The target was a type II toxin-antitoxin system VapC family toxin from Glycomyces.

Target sequence: MFLVDVNILVYAVNADHERHKATLDWLDGQLNGRGKTVGLPWENLVGFMRIMTNPRIFRRPLTSEKAWDQVDRWLDSSGAWVPTPGPGHRNVLERIMRTERPTVKLVPDAHLVALAIEHGLTIASADTGFAGFSEVRWIDPTRTDP

Starting minibinder sequence: SRLAKMSGLPEKKLQDFAHDLRILIVTKDGNVDEAMFARAKGLSPIQFFAVKRLAERRLAGLPDDQ

Predicted starting complex, target first:
């Protein structure tokens, strides 16, 4: 079961990127599999829409309506659900901040790591920074290497 | 482009790496570990310079280098 980072969602939509096909195939396989295997936190869905509508990132950005349509399709998938912080989230985040002691560059990831730990999820991300958090499992589904 | 020639990167690779860096800058609110990025992508210092310049110009709303 996975918590899917923004970059995976972007690769899955951006057909021009070399990592697109592998990422799309992986994400579709998870979304159409048995059970709720794809955690899509609202923070990452909003991040996806912010990126896809940004003309400073894409020469031909999506309209807000089309960005929403894509989010809506993912949330309608049988494998998708929205993990949210529960009562234990504060304690998990405290432990991460005290024991992992993330650098300033990793602090933005700490809350996503805490969310994944709280729900027992593996982070799916192309960001190698997640290797710096020992308490969470991380995979990069964009790579074709074993 | 001038950046592709300077760095020795194929144009497609340069564009994809710069795209990855732009997304990372936006999602990390500027808190990007540049050394980690360059190492993960196998980029030499001159290659990373080219990637970074392209990414930053686009984020600043400036035209692409030729």
């Amino acid at each position: 079961m996975f918590l899917v980072d923004v970059n995976i969602l972007v690769y899955a939509v951006n057909a021009d990127h070399e990592r697109h096909k592998a990422t799309l195939d992986w994400l579709d396989g998870q979304l159409n599999g048995r059970g709720k295997t794809v955690g899509l936190p609202w923070e990452n869905l909003v991040g996806f829409m912010r990126i896809m509508t940004n003309p400073r990132i894409f020469r031909r950005p999506l309209t807000s309506e089309k960005a929403w349509d894509q989010v809506d399709r993912w949330l309608d998938s049988s494998g998708a659900w929205v993990p949210t912080p529960g009562p234990g989230h504060r304690n998990v985040l405290e432990r991460i901040m005290r024991t992992e002691r993330p650098t300033v560059k990793l602090v933005p990831d700490a809350h996503l790591v805490a969310l994944a730990i709280e729900h027992g999820l593996t982070i799916a991300s192309a960001d190698t920074g997640f290797a710096g958090f020992s308490e969470v499992r991380w995979i990069d589904p964009t790579r074709t290497d074993p | 482009s001038r950046l592709a020639k300077m760095s020795g990167l194929p144009e497609k690779k340069l564009q994809d790496f710069a795209h990855d860096l732009r997304i990372l800058i936006v999602t990390k609110d500027g808190n990007v570990d540049e050394a980690m990025f360059a190492r993960a992508k196998g980029l030499s210092p001159i290659q990373f310079f080219a990637v970074k310049r392209l990414a930053e110009r686009r984020l600043a709303g400036l035209p692409d280098d030729q």

All structures and outcomes were computed, not measured by experiment.

The first design, V26T/K41H, was predicted to match the starting binder. In helix 2, T26 kept valine's packing against target I57, reached target I51 and made a backbone hydrogen bond to target R50. In helix 3, H41 replaced a like-charge approach to target R19 with a hydrogen bond. These contacts looked favorable but brought no net gain, and the starting binder remained the parent sequence.

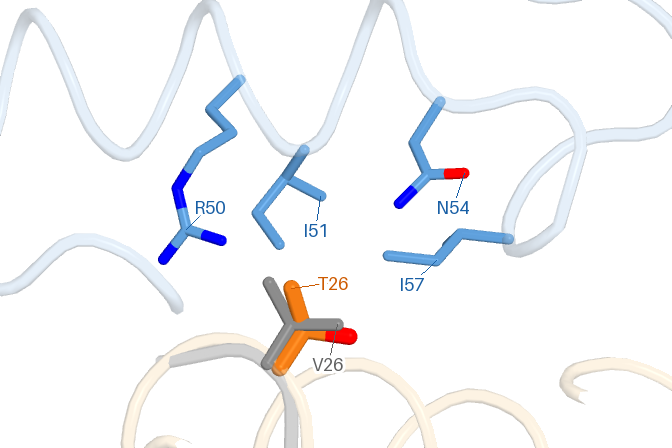
V26T near target R50, I51, N54 and I57, with the old side chain in gray, the new one in orange and target residues in blue. Here and below, any dashes link polar atoms that lie close in one sampled model; the text goes by what most predictions agree on, which may be fewer bonds.

With K13N/L59E in the sequence, computed affinity was essentially unchanged. N13 gave up the salt bridge to target E18, suggesting that this pairing was dispensable. In helix 4, E59 kept leucine's hydrogen bond to target R56, which came from the binder's backbone and so needed no particular side chain.

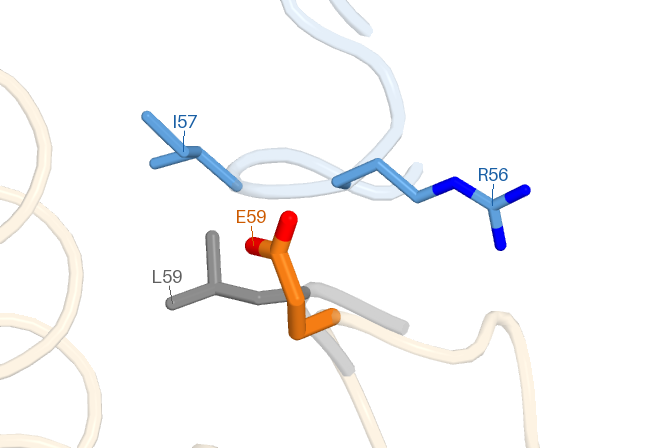
L59E beside target R56 and I57.

In the presence of N31D/D33S/R58E, modelled binding appeared diminished. The complex could not be placed reliably, so the new contacts were unknown. In the parent sequence, loop residues N31 and D33 lay by target K105, while R58 packed against target R59 and hydrogen-bonded to the backbone of target P55 and F58. No single substitution could be blamed.

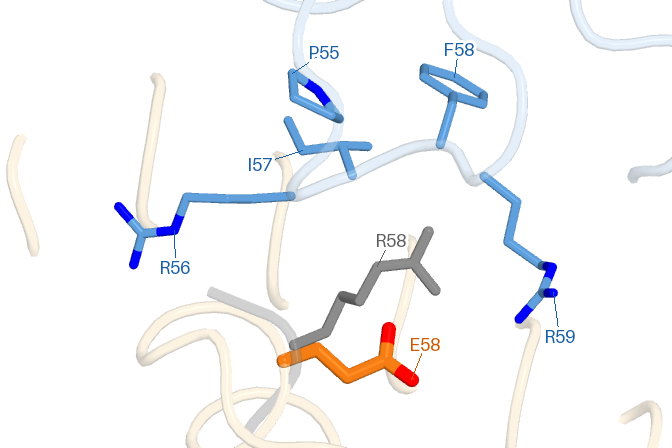
R58E with target residues P55 through R59.

The binder with Q15Y/L59H was predicted to perform about as well as the parent sequence. Position 15 in helix 2 had no consistent target contact with either side chain, and H59 preserved the backbone hydrogen bond to target R56.

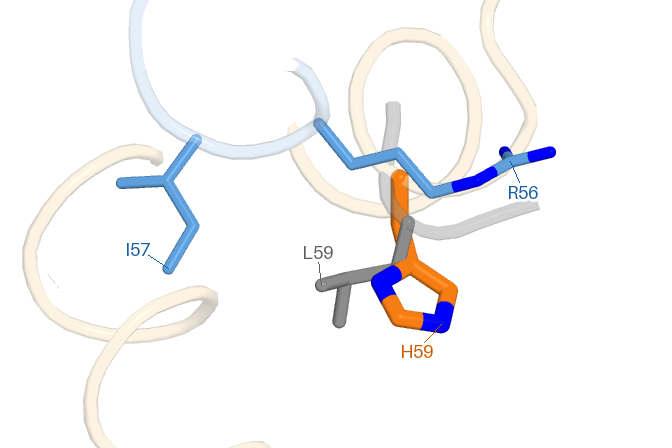
L59H next to target R56 and I57.

Once K12S/K28A/K41S was introduced, expected affinity was far lower, and no dependable binding mode emerged. K12 in helix 2 had hydrogen-bonded to the backbone of target D16, and K41 had sat near target R19. K28, also in helix 2, had formed salt bridges with target D109 and D127. Leaving that acidic pair without a positive partner was a plausible cause, although K28A was never tested alone.

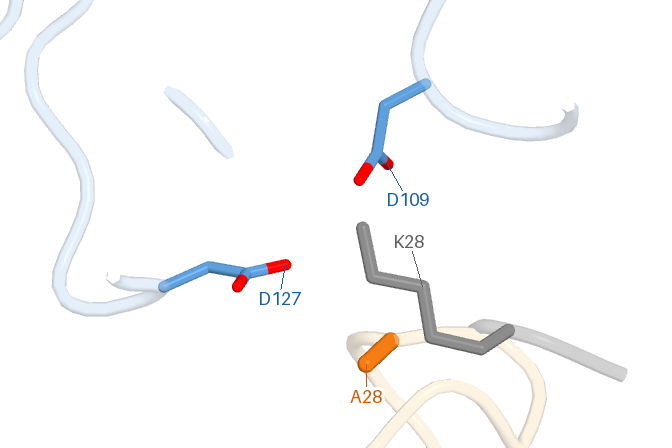
K28A opposite target D109 and D127.

With R22Y/L59S, predicted binding appeared weaker, and the binder's position was again uncertain. R22 in helix 2 had only grazed target R56 and I57, and L59 had bonded to target R56 through its backbone. These modest contacts did not explain the loss.

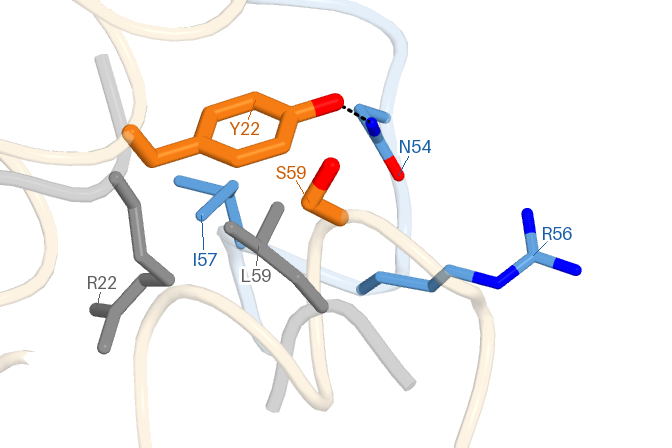
R22Y and L59S near target N54, R56 and I57.

The binder with H19F was predicted to outbind the parent sequence by a large margin. In helix 2, histidine had hydrogen-bonded to target N14 and packed against target F58. Phenylalanine traded the hydrogen bond for broad packing against target V10, N14, H17, I57 and F58, and binder I23 also came to rest on target I57. This largely hydrophobic patch probably suited a nonpolar ring better than a polar imidazole, which is costlier to strip of water. The design became the parent sequence.

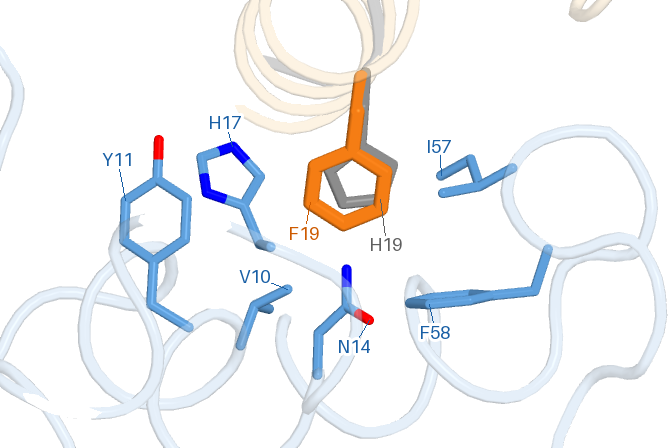
H19F among target V10, Y11, N14, H17, I57 and F58.

Adding K12S/A60M lowered the computed affinity. The short serine lost lysine's hydrogen bond to the backbone of target D16, while M60 in helix 4 only brushed target R56, as alanine had. The lost bond was the likelier cause, though it was not isolated.

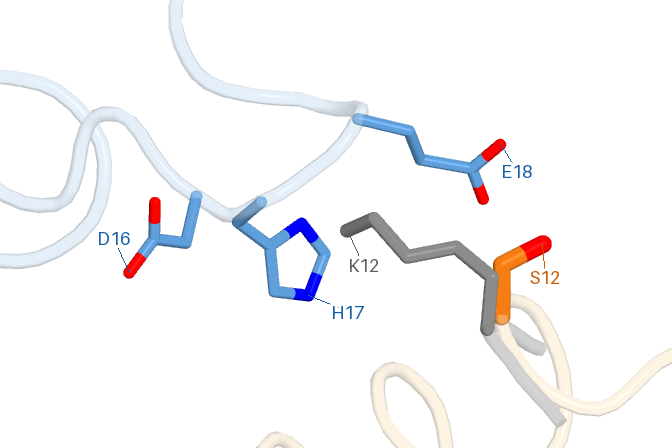
K12S with target D16, H17 and E18.

In the presence of D16N/M36K, modelled binding appeared reduced. In helix 2, N16 removed a like-charge approach to target E18 and still packed against target H17, but lost the hydrogen bond to the target E18 backbone. In helix 3, K36 exchanged packing on target G129 for a salt bridge with target D127. The improved charge pairing apparently did not make up for the lost contacts.

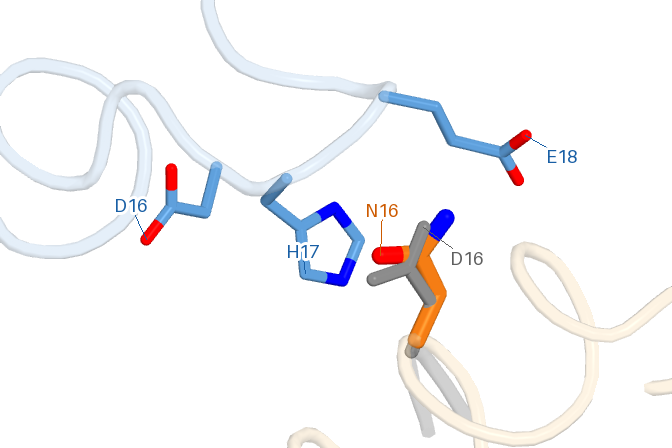
D16N beside target D16, H17 and E18.

The binder with R22M/D33Y roughly matched the parent sequence in the predictions. M22 dropped the hydrogen bond that arginine by then made to the backbone of target I57, and Y33 packed against target K105 as aspartate had. Neither original side chain seemed essential.

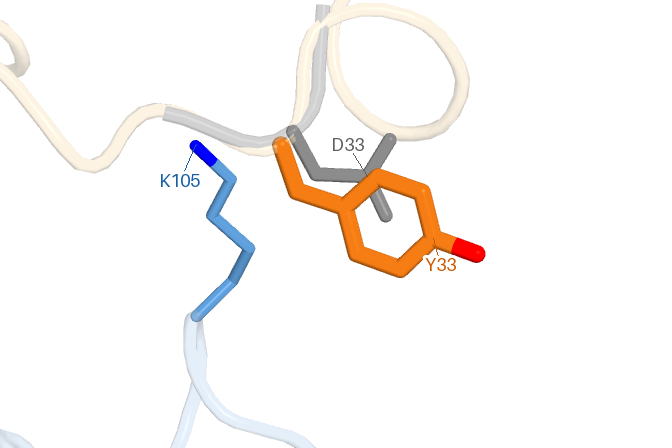
D33Y alongside target K105.

With K12D/D16R/V32L in place, expected affinity was far lower. Binder R16 formed a salt bridge with target E18 but lost the hydrogen bond to its backbone and the packing on target H17. D12 no longer engaged target D16, and loop residue L32 lost valine's backbone hydrogen bond to target K105. As with D16N, bonds to the target's backbone may have mattered more than complementary charge.

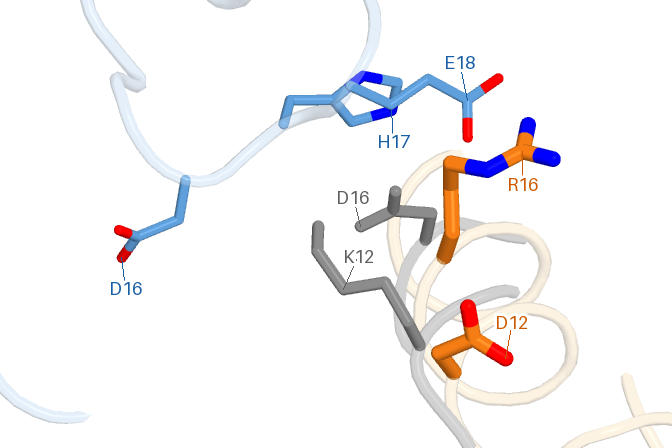
D16R and K12D near target D16, H17 and E18.

With L24K/V26Q/L59I, predicted binding appeared unaffected. In helix 2, K24 made a salt bridge with target D127, which leucine had hardly reached. Q26 gave up a backbone hydrogen bond to target R50, but bonded to target N54 and packed against target I51 and I57. I59 kept the backbone bond to target R56. The new salt bridge perhaps added little because binder K28 already paired with target D127.

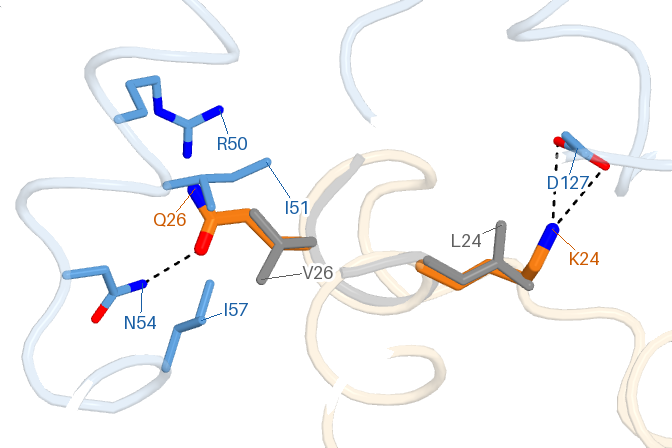
V26Q and L24K with target R50, I51, N54, I57 and D127.

The binder with K13R was predicted to be on a par with the parent sequence. Arginine kept the positive charge but not the salt bridge to target E18, supporting the earlier impression that position 13 contributed little.

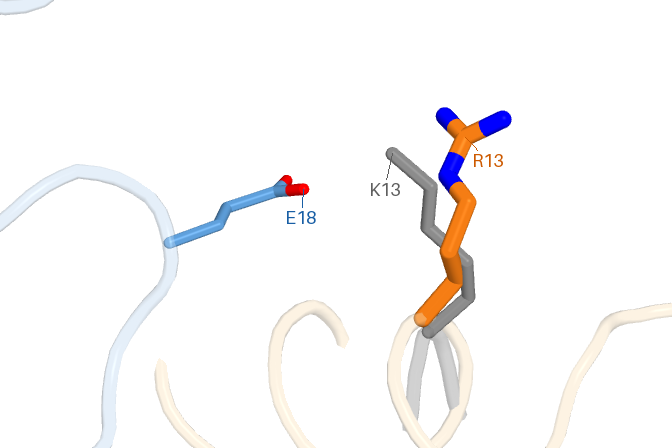
K13R near target E18.

Once D20E/A40I was in the sequence, computed affinity was far lower. D20 in helix 2 had hydrogen-bonded to target Y11 and H17. The longer glutamate kept the bond to target H17 and gained a salt bridge with target R19, but lost the bond to target Y11 and approached the negative target E18. I40 in helix 3 packed against target T128, which alanine had scarcely touched. Aspartate's shorter reach may have fitted better, although the bulkier I40 could also have been responsible.

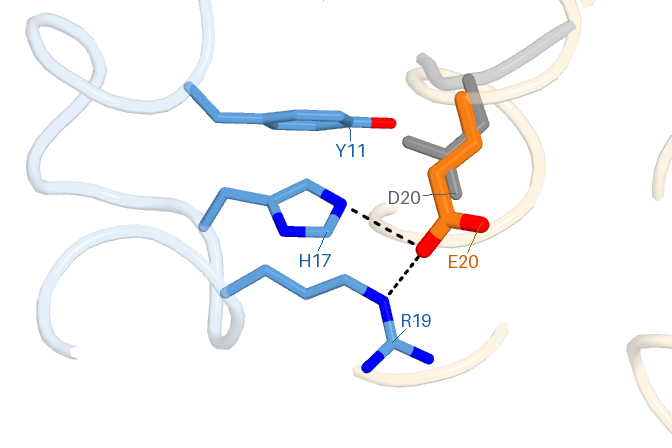
D20E with target Y11, H17 and R19.

In the presence of F17R/L24S, modelled binding appeared enhanced. F17 in helix 2 had made no lasting target contact, whereas R17 formed a salt bridge with target E18, despite lying near the positive target R19. Binder K13 lost its own bridge to target E18, and S24 lost leucine's faint contact with target D127. The gain could have come from the new pairing or from removing hydrophobic side chains that did little at the interface. Both substitutions were carried forward.

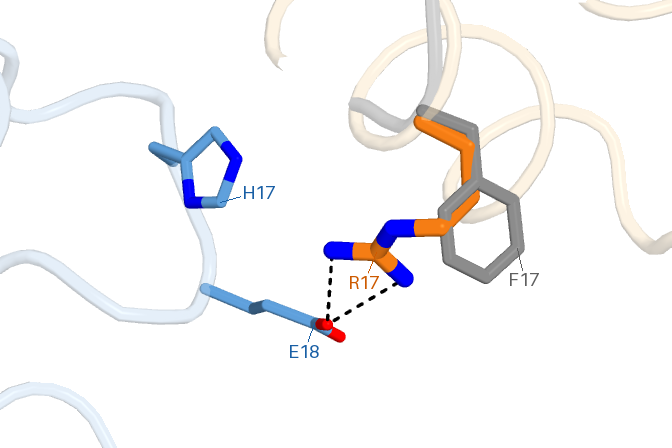
F17R beside target H17 and E18.

The binder with I23L/M36E/K41Y was predicted to outbind the parent sequence. I23 in helix 2 had packed against target I51 and I57, while L23 lay against target N7, V10, Y11 and I51. Leucine branches farther from the backbone, which may have helped it fill this surface. E36 turned a marginal contact with target T128 into a hydrogen bond, and Y41 packed against target R19, where lysine no longer made steady contact. The binder's K13 bridge to target E18 also returned. The contributions could not be separated, and all three substitutions joined the parent sequence.

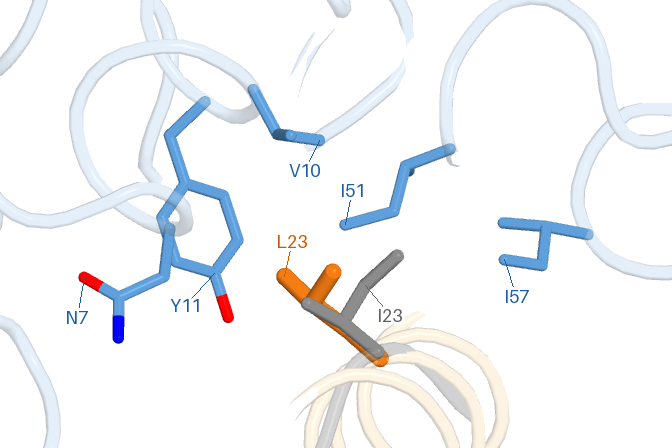
I23L among target N7, V10, Y11, I51 and I57.

With S24Q added, expected affinity was about the same. Neither polar side chain made a persistent contact with the target.

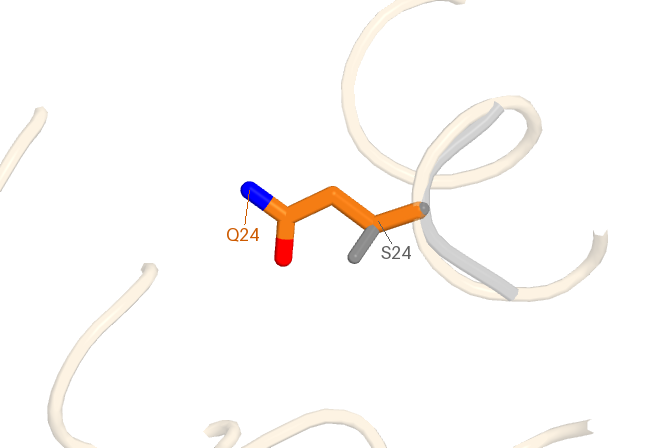
S24Q, with no target residue close enough to be drawn.

In the presence of L23F, predicted binding appeared diminished. The ring reached target V6 and kept contact with target N7, V10 and I51, but lost target Y11. Elsewhere, binder E36 lost its hydrogen bond to target T128, while binder Y41 gained one to target R19. Phenylalanine was probably too bulky or rigid here and shifted the fit.

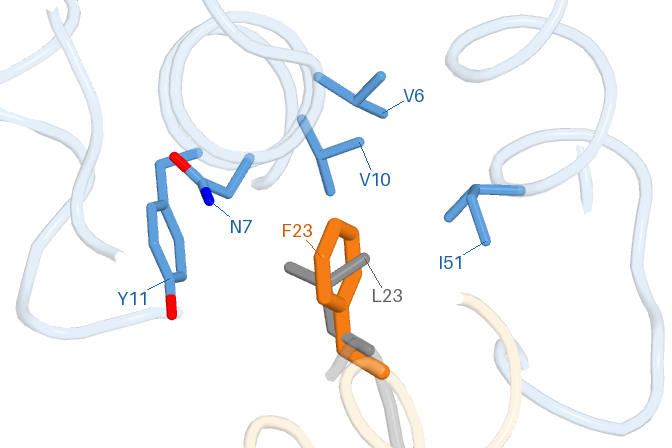
L23F with target V6, N7, V10, Y11 and I51.

The binder with S24Q/E34D was computed to match the parent sequence. Neither position 24 nor position 34, in helix 3, engaged the target before or after. Binder E36 switched from target T128 to a salt bridge with target K105, with no evident benefit.

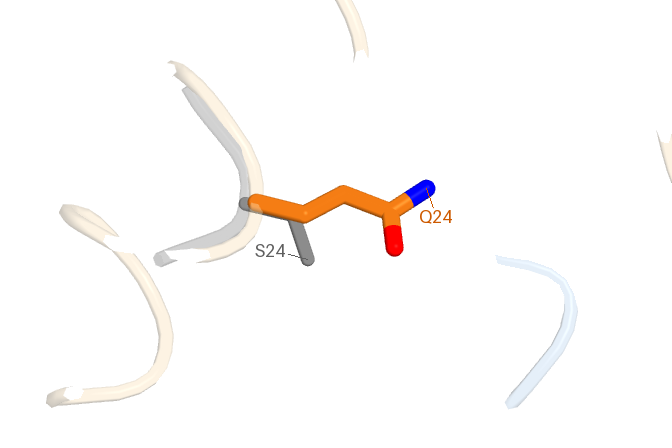
S24Q in the S24Q/E34D design, with no target residue near enough to be shown.

The best design overall carried F17R/H19F/I23L/L24S/M36E/K41Y. It had a confidently modelled interface and was predicted to bind far better than the starting binder.

Final sequence: SRLAKMSGLPEKKLQDRAFDLRLSIVTKDGNVDEAEFARAYGLSPIQFFAVKRLAERRLAGLPDDQ

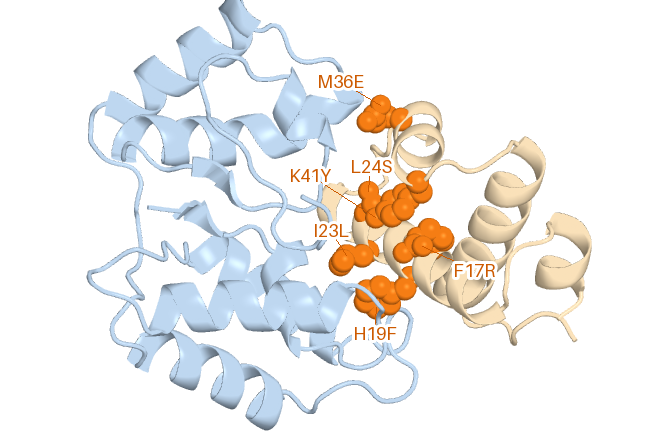
The whole final complex, with the target in pale blue, the binder in pale orange and side chains that differ from the start as orange spheres.

The predictions favored a binder whose helix 2 covered the surface formed by target V10, Y11, I51, I57 and F58. The clearest preferences were a nonpolar aromatic ring at binder position 19 and leucine over phenylalanine at position 23.

Around that core, the evidence came from combined substitutions and was less certain. It favored keeping binder D20 for target Y11 and H17, binder K12 and D16 for the backbone of the target's 16–18 loop, and binder K28 for target D109 and D127. Binder R17 near target E18, E36 near target T128 and Y41 against target R19 belonged to improved designs, while binder positions 13, 15, 24, 26 and 34 tolerated the changes tried. The predictions argued against excess bulk at position 23, and against trading established hydrogen bonds at positions 12, 16 and 20 for new salt bridges.